The target was proteasome assembly chaperone 4 from Schistosomatidae.

Target sequence: MTEKSDKLSLFDSHQVICDLKEYGVQVNLLFLRLNGCLFVWLGDEKSKLSGLSVCLPSQMSTTHQHSATIYSVTGASRNPFSEYEENLSCKISKRFNCPVFVSISLPYEYVTTWDNINITTQSTFGQKVEHFIFENLSTITI

Starting minibinder sequence: MKKFKFLKKLKEEIEKLFREAEDADFSDHERQFFRAIHQFFAFILYANFNDGGGPPIKFSEEELEDFLESLIKFLEKMLKRYKR

The two are predicted to dock like this:
Amino acid sequence: MTEKSDKLSLFDSHQVICDLKEYGVQVNLLFLRLNGCLFVWLGDEKSKLSGLSVCLPSQMSTTHQHSATIYSVTGASRNPFSEYEENLSCKISKRFNCPVFVSISLPYEYVTTWDNINITTQSTFGQKVEHFIFENLSTITI
Amino acid sequence: MKKFKFLKKLKEEIEKLFREAEDADFSDHERQFFRAIHQFFAFILYANFNDGGGPPIKFSEEELEDFLESLIKFLEKMLKRYKR
């Protein structure tokens, strides 16, 4: 077969919805496989990019991964989601051994929700989202 | 449409910074870091300039300018931090 000239096929994207019924919330997820790295976006129907952080896999510096916040609409690393973005990017980067970008572009009220514990499951909103992310990433990465 | 000249200048500045990173004597880890950001930058441009059939993430023109300016500052900071 001759090469397809559709350069749009250079980006592998996967979109899913994480339905957290116990919180009454739906989180839209976008997974993007780039050559040698991953991008994970969490957002809503507005499809905005409100922040971006990155983490590299561990290397010789075994005590610390290299993470950083690249962009935040509210400015600097003081955005509450920036810390969650960096933490999540590092967890994913460690698991899949590649650089990982994470954007948590959810409404600001979800900052306080992120750590809310569900009494029945004894897990937080953020832990449930993380679990869902890892399940989906295991399916689309090797 | 009429603001594309400024966006092109920001894009050109970012590509210059990536060329600087490729020319620098970086470790494999540092080089992987800059290349990952470069791939992500290419994705953002694709999503915003090939408007149709792409991923759902869109910037307004002002948001894209803010993002690109933040990326320039970040790349300049990382280049300064890693060059010795």

All structures and outcomes below were predicted from a structural model, and none was verified by measurement.

## Candidate 1

Two binder residues changed: glutamine 32 to asparagine in helix 2, and proline 55 to tyrosine in the following loop. Gln32 had rested against target Pro99, and Pro55 against target Leu30. With these changes, the binder was expected to bind more tightly, and this became the working design.

Asn32 hydrogen-bonded to target Asn35, while Tyr55 only grazed target Phe11, Ser13 and Gln15. The backbone of binder Gly54 also gained a hydrogen bond to Gln15, though binder His29 lost its bond to target Gln59. The new polar pairings may have helped, but neither change was tested alone.

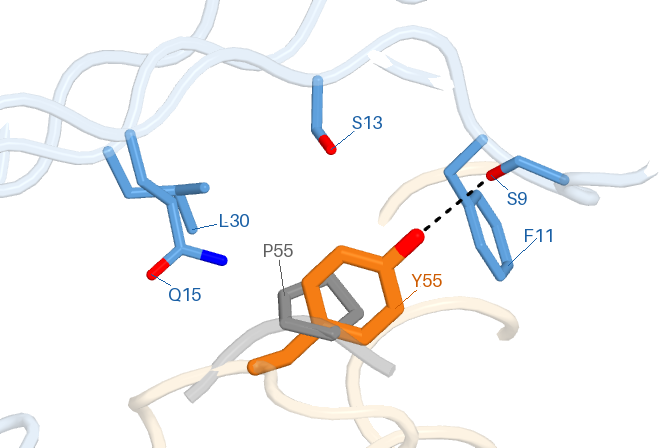
Proline 55 to tyrosine near target Phe11, Ser13, Gln15 and Leu30, with the old side chain gray, the new one orange and target residues blue. Each close-up shows one of several predicted models, with close polar atoms joined by dashes; the discussion ignores those that don't recur across predictions.

## Candidate 2

The changes were proline 56 to tyrosine in the loop and phenylalanine 74 to methionine in helix 3. Pro56 had lain against target Leu30 and Trp41, its backbone hydrogen-bonded to target Ser47. Phe74 had touched target Ile70. One would have expected this variant to bind far more weakly than the working design, and it was dropped.

Tyr56 kept Trp41 and the backbone bond but traded Leu30 for target Gln15, Asn28 and Leu29. Met74 still touched Ile70. Losing either proline's rigidity or the aromatic ring at 74 could have been costly.

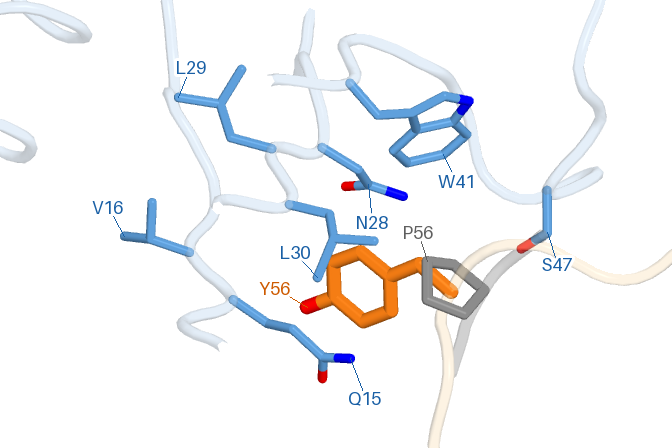
Proline 56 to tyrosine among target Gln15, Asn28, Leu29, Leu30, Trp41 and Ser47.

## Candidate 3

This candidate combined glutamate 30 to lysine, in helix 2, with proline 56 to alanine. Glu30 had no consistent target contact, whereas Pro56 sat against target Leu30 and Trp41. The predicted strength of binding shrank, so neither change was kept.

Lys30 also stayed clear of the target, and Ala56 retained only the backbone bond to target Ser47. Losing the proline ring's nonpolar contacts was a plausible cause, though the charge reversal could have contributed.

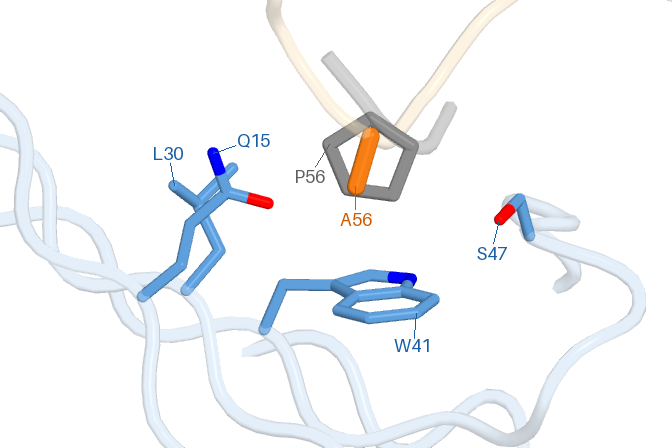
Proline 56 to alanine beside target Leu30, Trp41 and Ser47.

## Candidate 4

The changes were tyrosine 55 to asparagine and, in helix 3, glutamate 63 to aspartate. Tyr55 had skimmed target Phe11, Ser13 and Gln15, and Glu63 had formed a salt bridge with target Lys48. With both in place, the modelled target was engaged far worse than by the working design, which stayed.

Asn55 brushed target Leu8 and Gln15, and Asp63 kept the salt bridge. Binder Ile57 shifted from target Leu49 to Leu30. The shorter acid may have pulled the binder out of position, but these small differences hardly explained so large a loss.

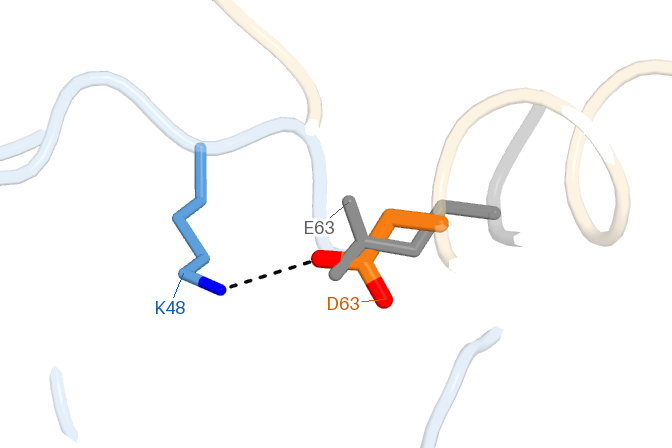
Glutamate 63 to aspartate beside target Lys48.

## Candidate 5

Here arginine 35 to tryptophan, in helix 2, accompanied tyrosine 55 to phenylalanine. Arg35 had leaned on target Asn35, and Tyr55 had only light contacts around target Phe11. Modelled in complex, the variant seemed about the same as a binder and was not adopted.

Trp35 still touched target Asn35, and Phe55 settled onto target Leu30. The binder shifted, with its Phe43 reaching target Leu34 and its Gln39 losing both Leu34 and a hydrogen bond to Asn35. Gains and losses may have cancelled.

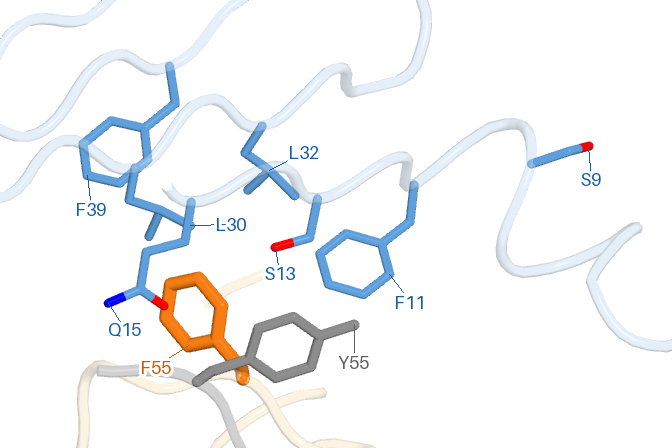
Tyrosine 55 to phenylalanine near target Phe11, Ser13, Gln15 and Leu30.

## Candidate 6

Both changes lay in helix 2: alanine 36 to leucine and glutamine 39 to glutamate. Ala36 had nestled against target Leu34 and Cys37. Gln39 had touched target Leu34 and Asn35, hydrogen-bonding to the latter's backbone. The pair was predicted to destabilize the complex greatly and was discarded.

The model could not place this binder reliably, so its contacts were unknown. Leucine may have been too bulky for the space, and glutamate, lacking the amide, could not have donated a hydrogen bond to a backbone carbonyl.

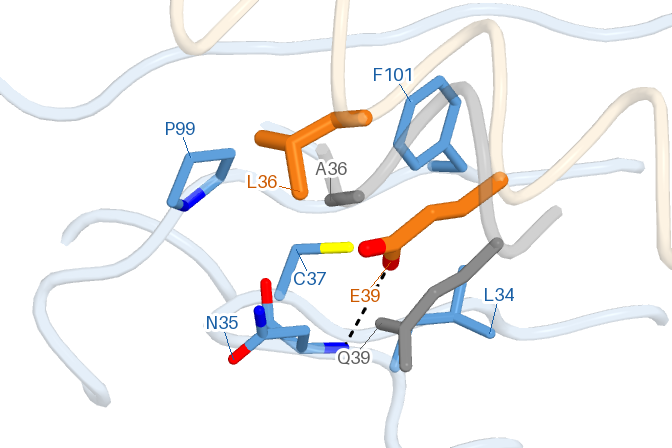
Alanine 36 to leucine and glutamine 39 to glutamate, with target Leu34, Asn35 and Cys37.

## Candidate 7

The changes were lysine 58 to isoleucine in the loop and aspartate 66 to asparagine in helix 3. Lys58 had paired backbone to backbone with target Ser47, and Asp66 had grazed target Tyr71. The binder was now expected to bind more tightly, and both changes joined the working design.

Ile58 kept the Ser47 pairing and added a backbone hydrogen bond to target Lys48, while Asn66 still only grazed Tyr71. Isoleucine favors an extended backbone, and removing a positive charge near Lys48 may also have helped, though the two changes were not separated.

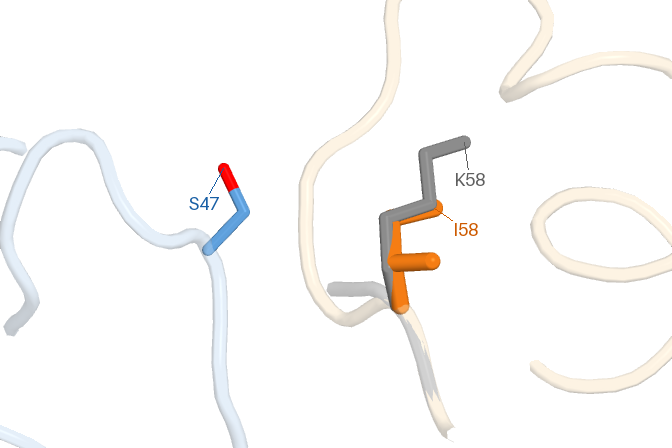
Lysine 58 to isoleucine beside target Ser47.

## Candidate 8

The single change was asparagine 66 to phenylalanine, at a position in light contact with target Tyr71. One would have expected this variant to bind more weakly than the working design, so Asn66 stayed.

Phe66 spread over target Tyr71, Val73 and Gly75. Meanwhile, binder Phe33 left target Pro99 and Phe101 for Val54, and binder Arg35 lost target Asn35. The added ring may have bought local contact at the expense of helix 2's fit.

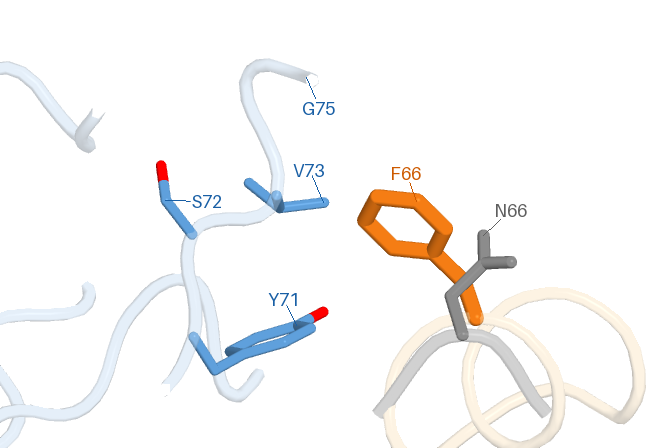
Asparagine 66 to phenylalanine near target Tyr71, Val73 and Gly75.

## Candidate 9

The change was histidine 29 to methionine, in helix 2, where His29 had rested on target Met60. The predicted strength of binding grew, and Met29 was carried forward.

Met29 touched both target Gln59 and Met60, and binder Tyr82 also came against Met60. A flexible, nonpolar side chain probably fitted around the target's methionine better than the polar histidine ring had.

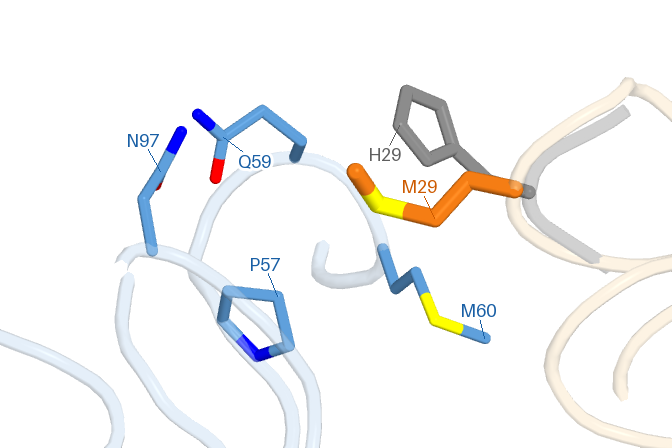
Histidine 29 to methionine beside target Gln59 and Met60.

## Candidate 10

This candidate paired glycine 54 to glutamate, in the loop, with phenylalanine 74 to tyrosine. The Gly54 backbone had hydrogen-bonded to target Gln15, and Phe74 had covered target Val54 and Ile70. The modelled target was engaged about as well as by the working design, which was retained.

Both new residues reproduced the old contacts. The bond at 54 needed no particular side chain, and tyrosine presumably offered the same ring surface as phenylalanine.

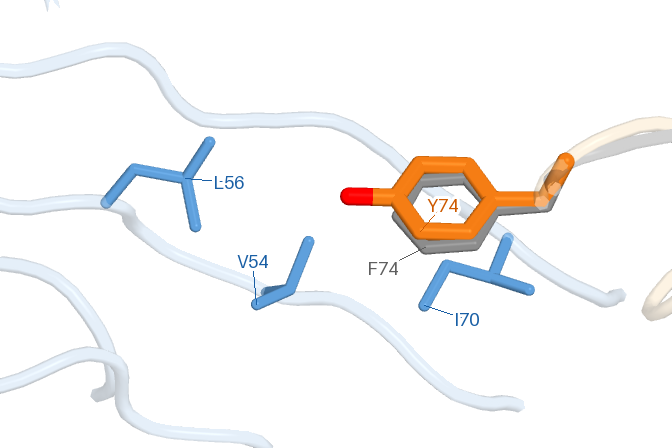
Phenylalanine 74 to tyrosine near target Val54, Leu56 and Ile70.

## Candidate 11

The changes were glutamate 30 to arginine and glutamate 63 to valine. Glu30 had brushed target Met60, and Glu63 had held the salt bridge to target Lys48. In the modelled complex, this seemed a weaker binder, and it was set aside.

Arg30 lightly touched target Met60 and Thr62, and Val63 skimmed target Leu49 and Tyr71. The salt bridge disappeared, as did the backbone bonds from binder Ile57 to target Ser47 and binder Ile58 to Lys48. Removing the acid at 63 may have loosened this region, although Arg30 could have shared the blame.

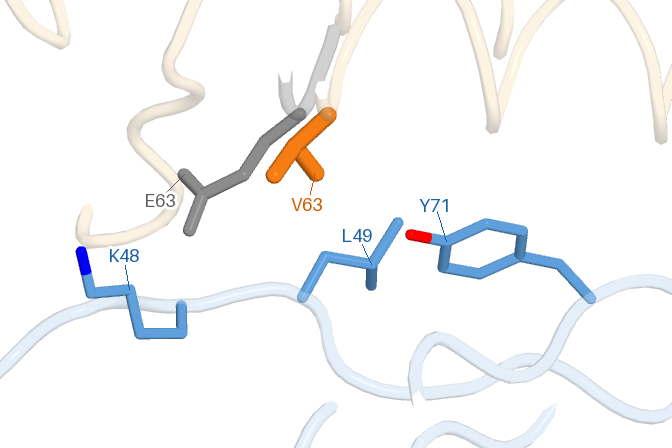
Glutamate 63 to valine near target Lys48, Leu49 and Tyr71.

## Candidate 12

Arginine 35 to leucine was combined with isoleucine 57 to serine, in the loop. Arg35 had touched target Asn35. Ile57 had sat among target Phe39, Trp41 and Leu49, its backbone paired with target Ser47. The changes were predicted to destabilize the complex greatly and were not kept.

Leu35 still touched Asn35. Ser57 made backbone bonds to Ser47 and Leu49 but lost the nonpolar contacts, and binder Ile58 lost its Ser47 pairing. Serine may have been too small for this site, but Leu35's share was unknown.

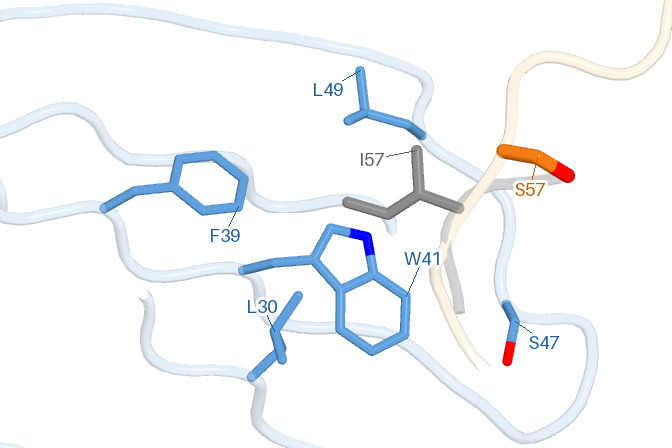
Isoleucine 57 to serine among target Phe39, Trp41, Ser47 and Leu49.

## Candidate 13

The change was phenylalanine 33 to leucine, in helix 2. Phe33 had contacted target Leu56, Met60, Pro99 and Phe101. With leucine there, the binder was expected to bind far less tightly, so Phe33 stayed.

Leu33 reached only Leu56 and Phe101, and binder Met29 moved from target Gln59 and Met60 to Pro57 and Pro99. The smaller side chain probably underfilled this hydrophobic pocket, letting its neighbor slip.

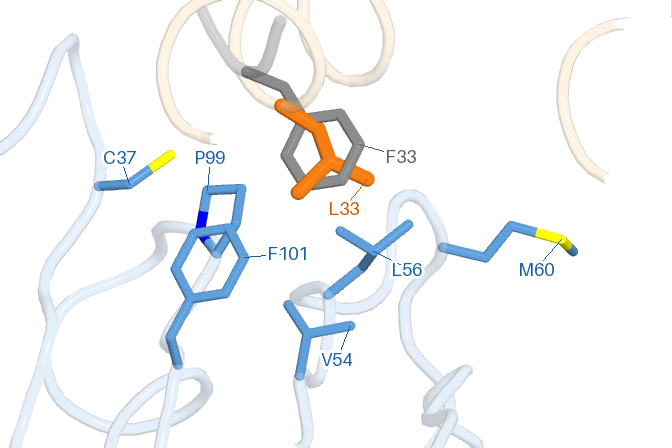
Phenylalanine 33 to leucine among target Leu56, Met60, Pro99 and Phe101.

## Candidate 14

Phenylalanine 74 to tyrosine was tried alone, at the position covering target Val54 and Ile70. One would have expected this variant to bind about as tightly as the working design, and it was not adopted.

Tyr74 kept the same contacts, suggesting that the hydroxyl was tolerated but added nothing. By comparison with candidate 10, glutamate at 54 also appeared neutral.

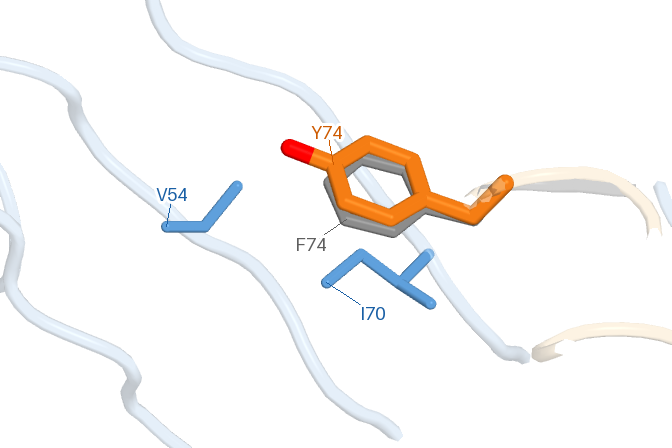
Phenylalanine 74 to tyrosine beside target Val54 and Ile70.

## Candidate 15

The change was phenylalanine 33 to tyrosine, within the pocket of target Leu56, Met60, Pro99 and Phe101. The predicted strength of binding shrank, and the working design stood.

Tyr33 touched the same residues, while binder Phe40 moved from target Leu32 to Leu52. The contacts gave no clear cause. Unlike at 74, the hydroxyl may have been buried without a hydrogen-bonding partner.

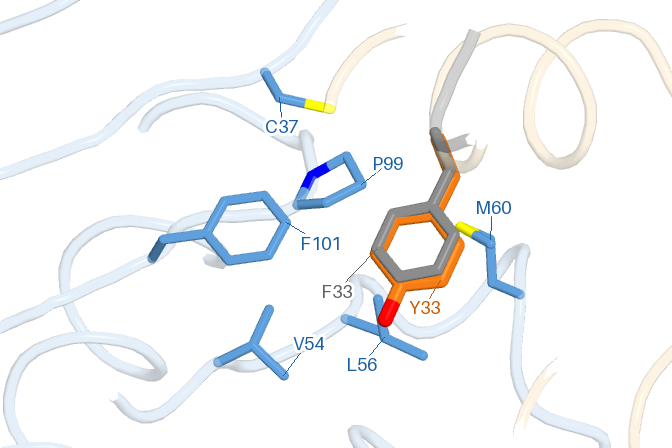
Phenylalanine 33 to tyrosine among target Leu56, Met60, Pro99 and Phe101.

## Candidate 16

The change was arginine 81 to isoleucine, late in helix 3, where Arg81 had grazed target Ser61 and His66. The modelled target was engaged about as well as before, and the change was left out.

Ile81 made no lasting target contact, so the arginine's glancing contacts had probably contributed little.

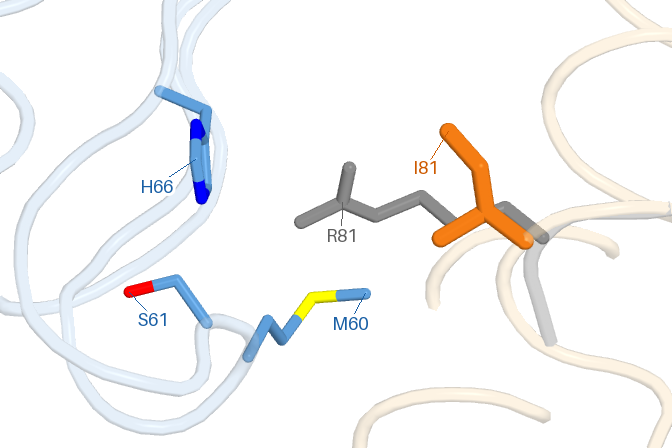
Arginine 81 to isoleucine near target Met60, Ser61 and His66.

## Candidate 17

The change was isoleucine 57 to histidine, replacing the side chain set among target Phe39, Trp41 and Leu49. Modelled in complex, the variant seemed little different as a binder, and Ile57 was retained.

Like Ser57, His57 lost those nonpolar contacts and made backbone bonds to target Ser47 and Leu49. Here, however, binder Ile58 kept its Ser47 pairing and gained Leu49, and binder Tyr55 reached target Leu30. These may have compensated, so losing isoleucine's contacts seemed insufficient to explain candidate 12.

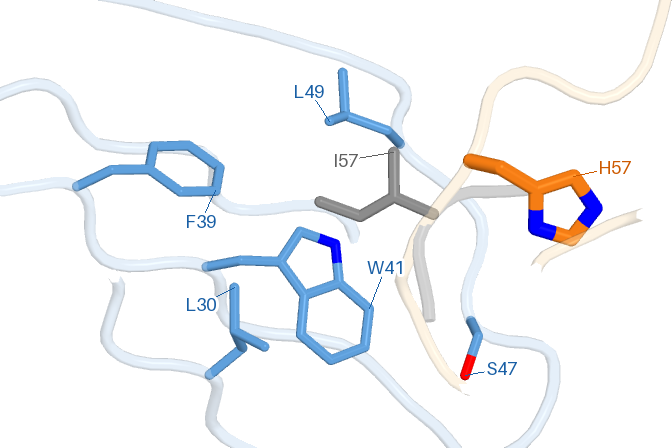
Isoleucine 57 to histidine among target Phe39, Trp41, Ser47 and Leu49.

## Candidate 18

The changes were glutamine 39 to isoleucine and tyrosine 55 to leucine. Gln39 had touched target Leu34 and Asn35 and hydrogen-bonded to the Asn35 backbone, while Tyr55 had skimmed target Phe11, Ser13 and Gln15. The pair was predicted to destabilize the complex and was dropped.

Ile39 touched only Asn35, without the hydrogen bond, and Leu55 only grazed Gln15. Binder Arg35 and Ala36 also lost contact with target Asn35. The missing amide was a plausible cause, though the loss of the ring at 55 could also have mattered.

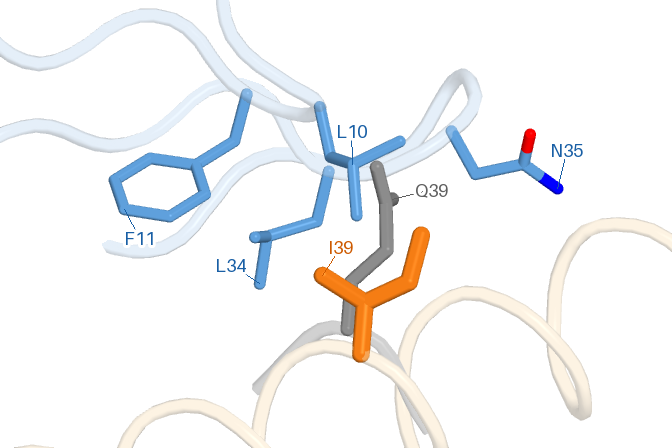
Glutamine 39 to isoleucine near target Phe11, Leu34 and Asn35.

## The final design

Candidate 9 was the best overall, with a confidently modelled interface and far stronger predicted binding than the start. It carried Met29, Asn32, Tyr55, Ile58 and Asn66.

Final sequence: MKKFKFLKKLKEEIEKLFREAEDADFSDMERNFFRAIHQFFAFILYANFNDGGGYPIIFSEEELENFLESLIKFLEKMLKRYKR

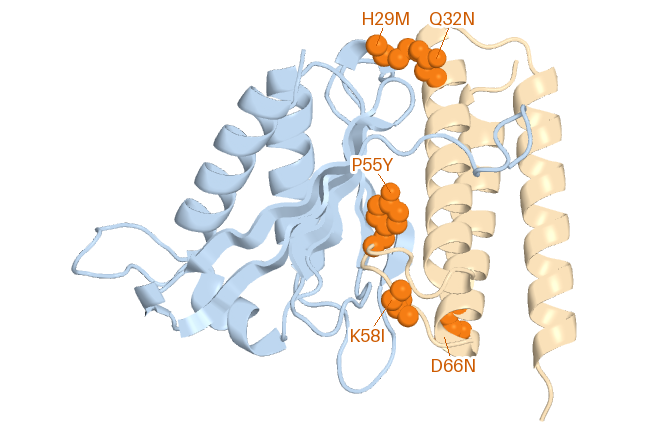
The final complex, with the target pale blue, the binder pale orange and side chains that differ from the start as orange spheres.

## What the target wanted from a binder

The predictions favored a largely hydrophobic helix 2. The clearest preferences were methionine at 29, against target Met60, and phenylalanine at 33, among target Leu56, Met60, Pro99 and Phe101. Binder Ile37, Phe40, Phe43 and Tyr46 extended this face across target Phe101, Phe39, Leu32 and Phe11, but were never varied. Paired changes suggested keeping a small residue at 36 and amides at 32 and 39 to hydrogen-bond with target Asn35.

In the binder's loop, the predictions favored backbone bonds to target Ser47 and Lys48, with isoleucine at 58 and either isoleucine or histidine at 57. Proline at 56, against target Leu30 and Trp41, and an aromatic residue at 55 also looked preferable, though only from paired changes. On helix 3, they favored glutamate at 63, facing target Lys48, and accepted either phenylalanine or tyrosine at 74, over target Val54 and Ile70. Binder positions 54 and 81 appeared tolerant.

The predictions argued against leucine or tyrosine at 33 and phenylalanine at 66. Less directly, they argued against enlarging Ala36, placing serine at 57, or replacing Gln39, Pro56 or Glu63.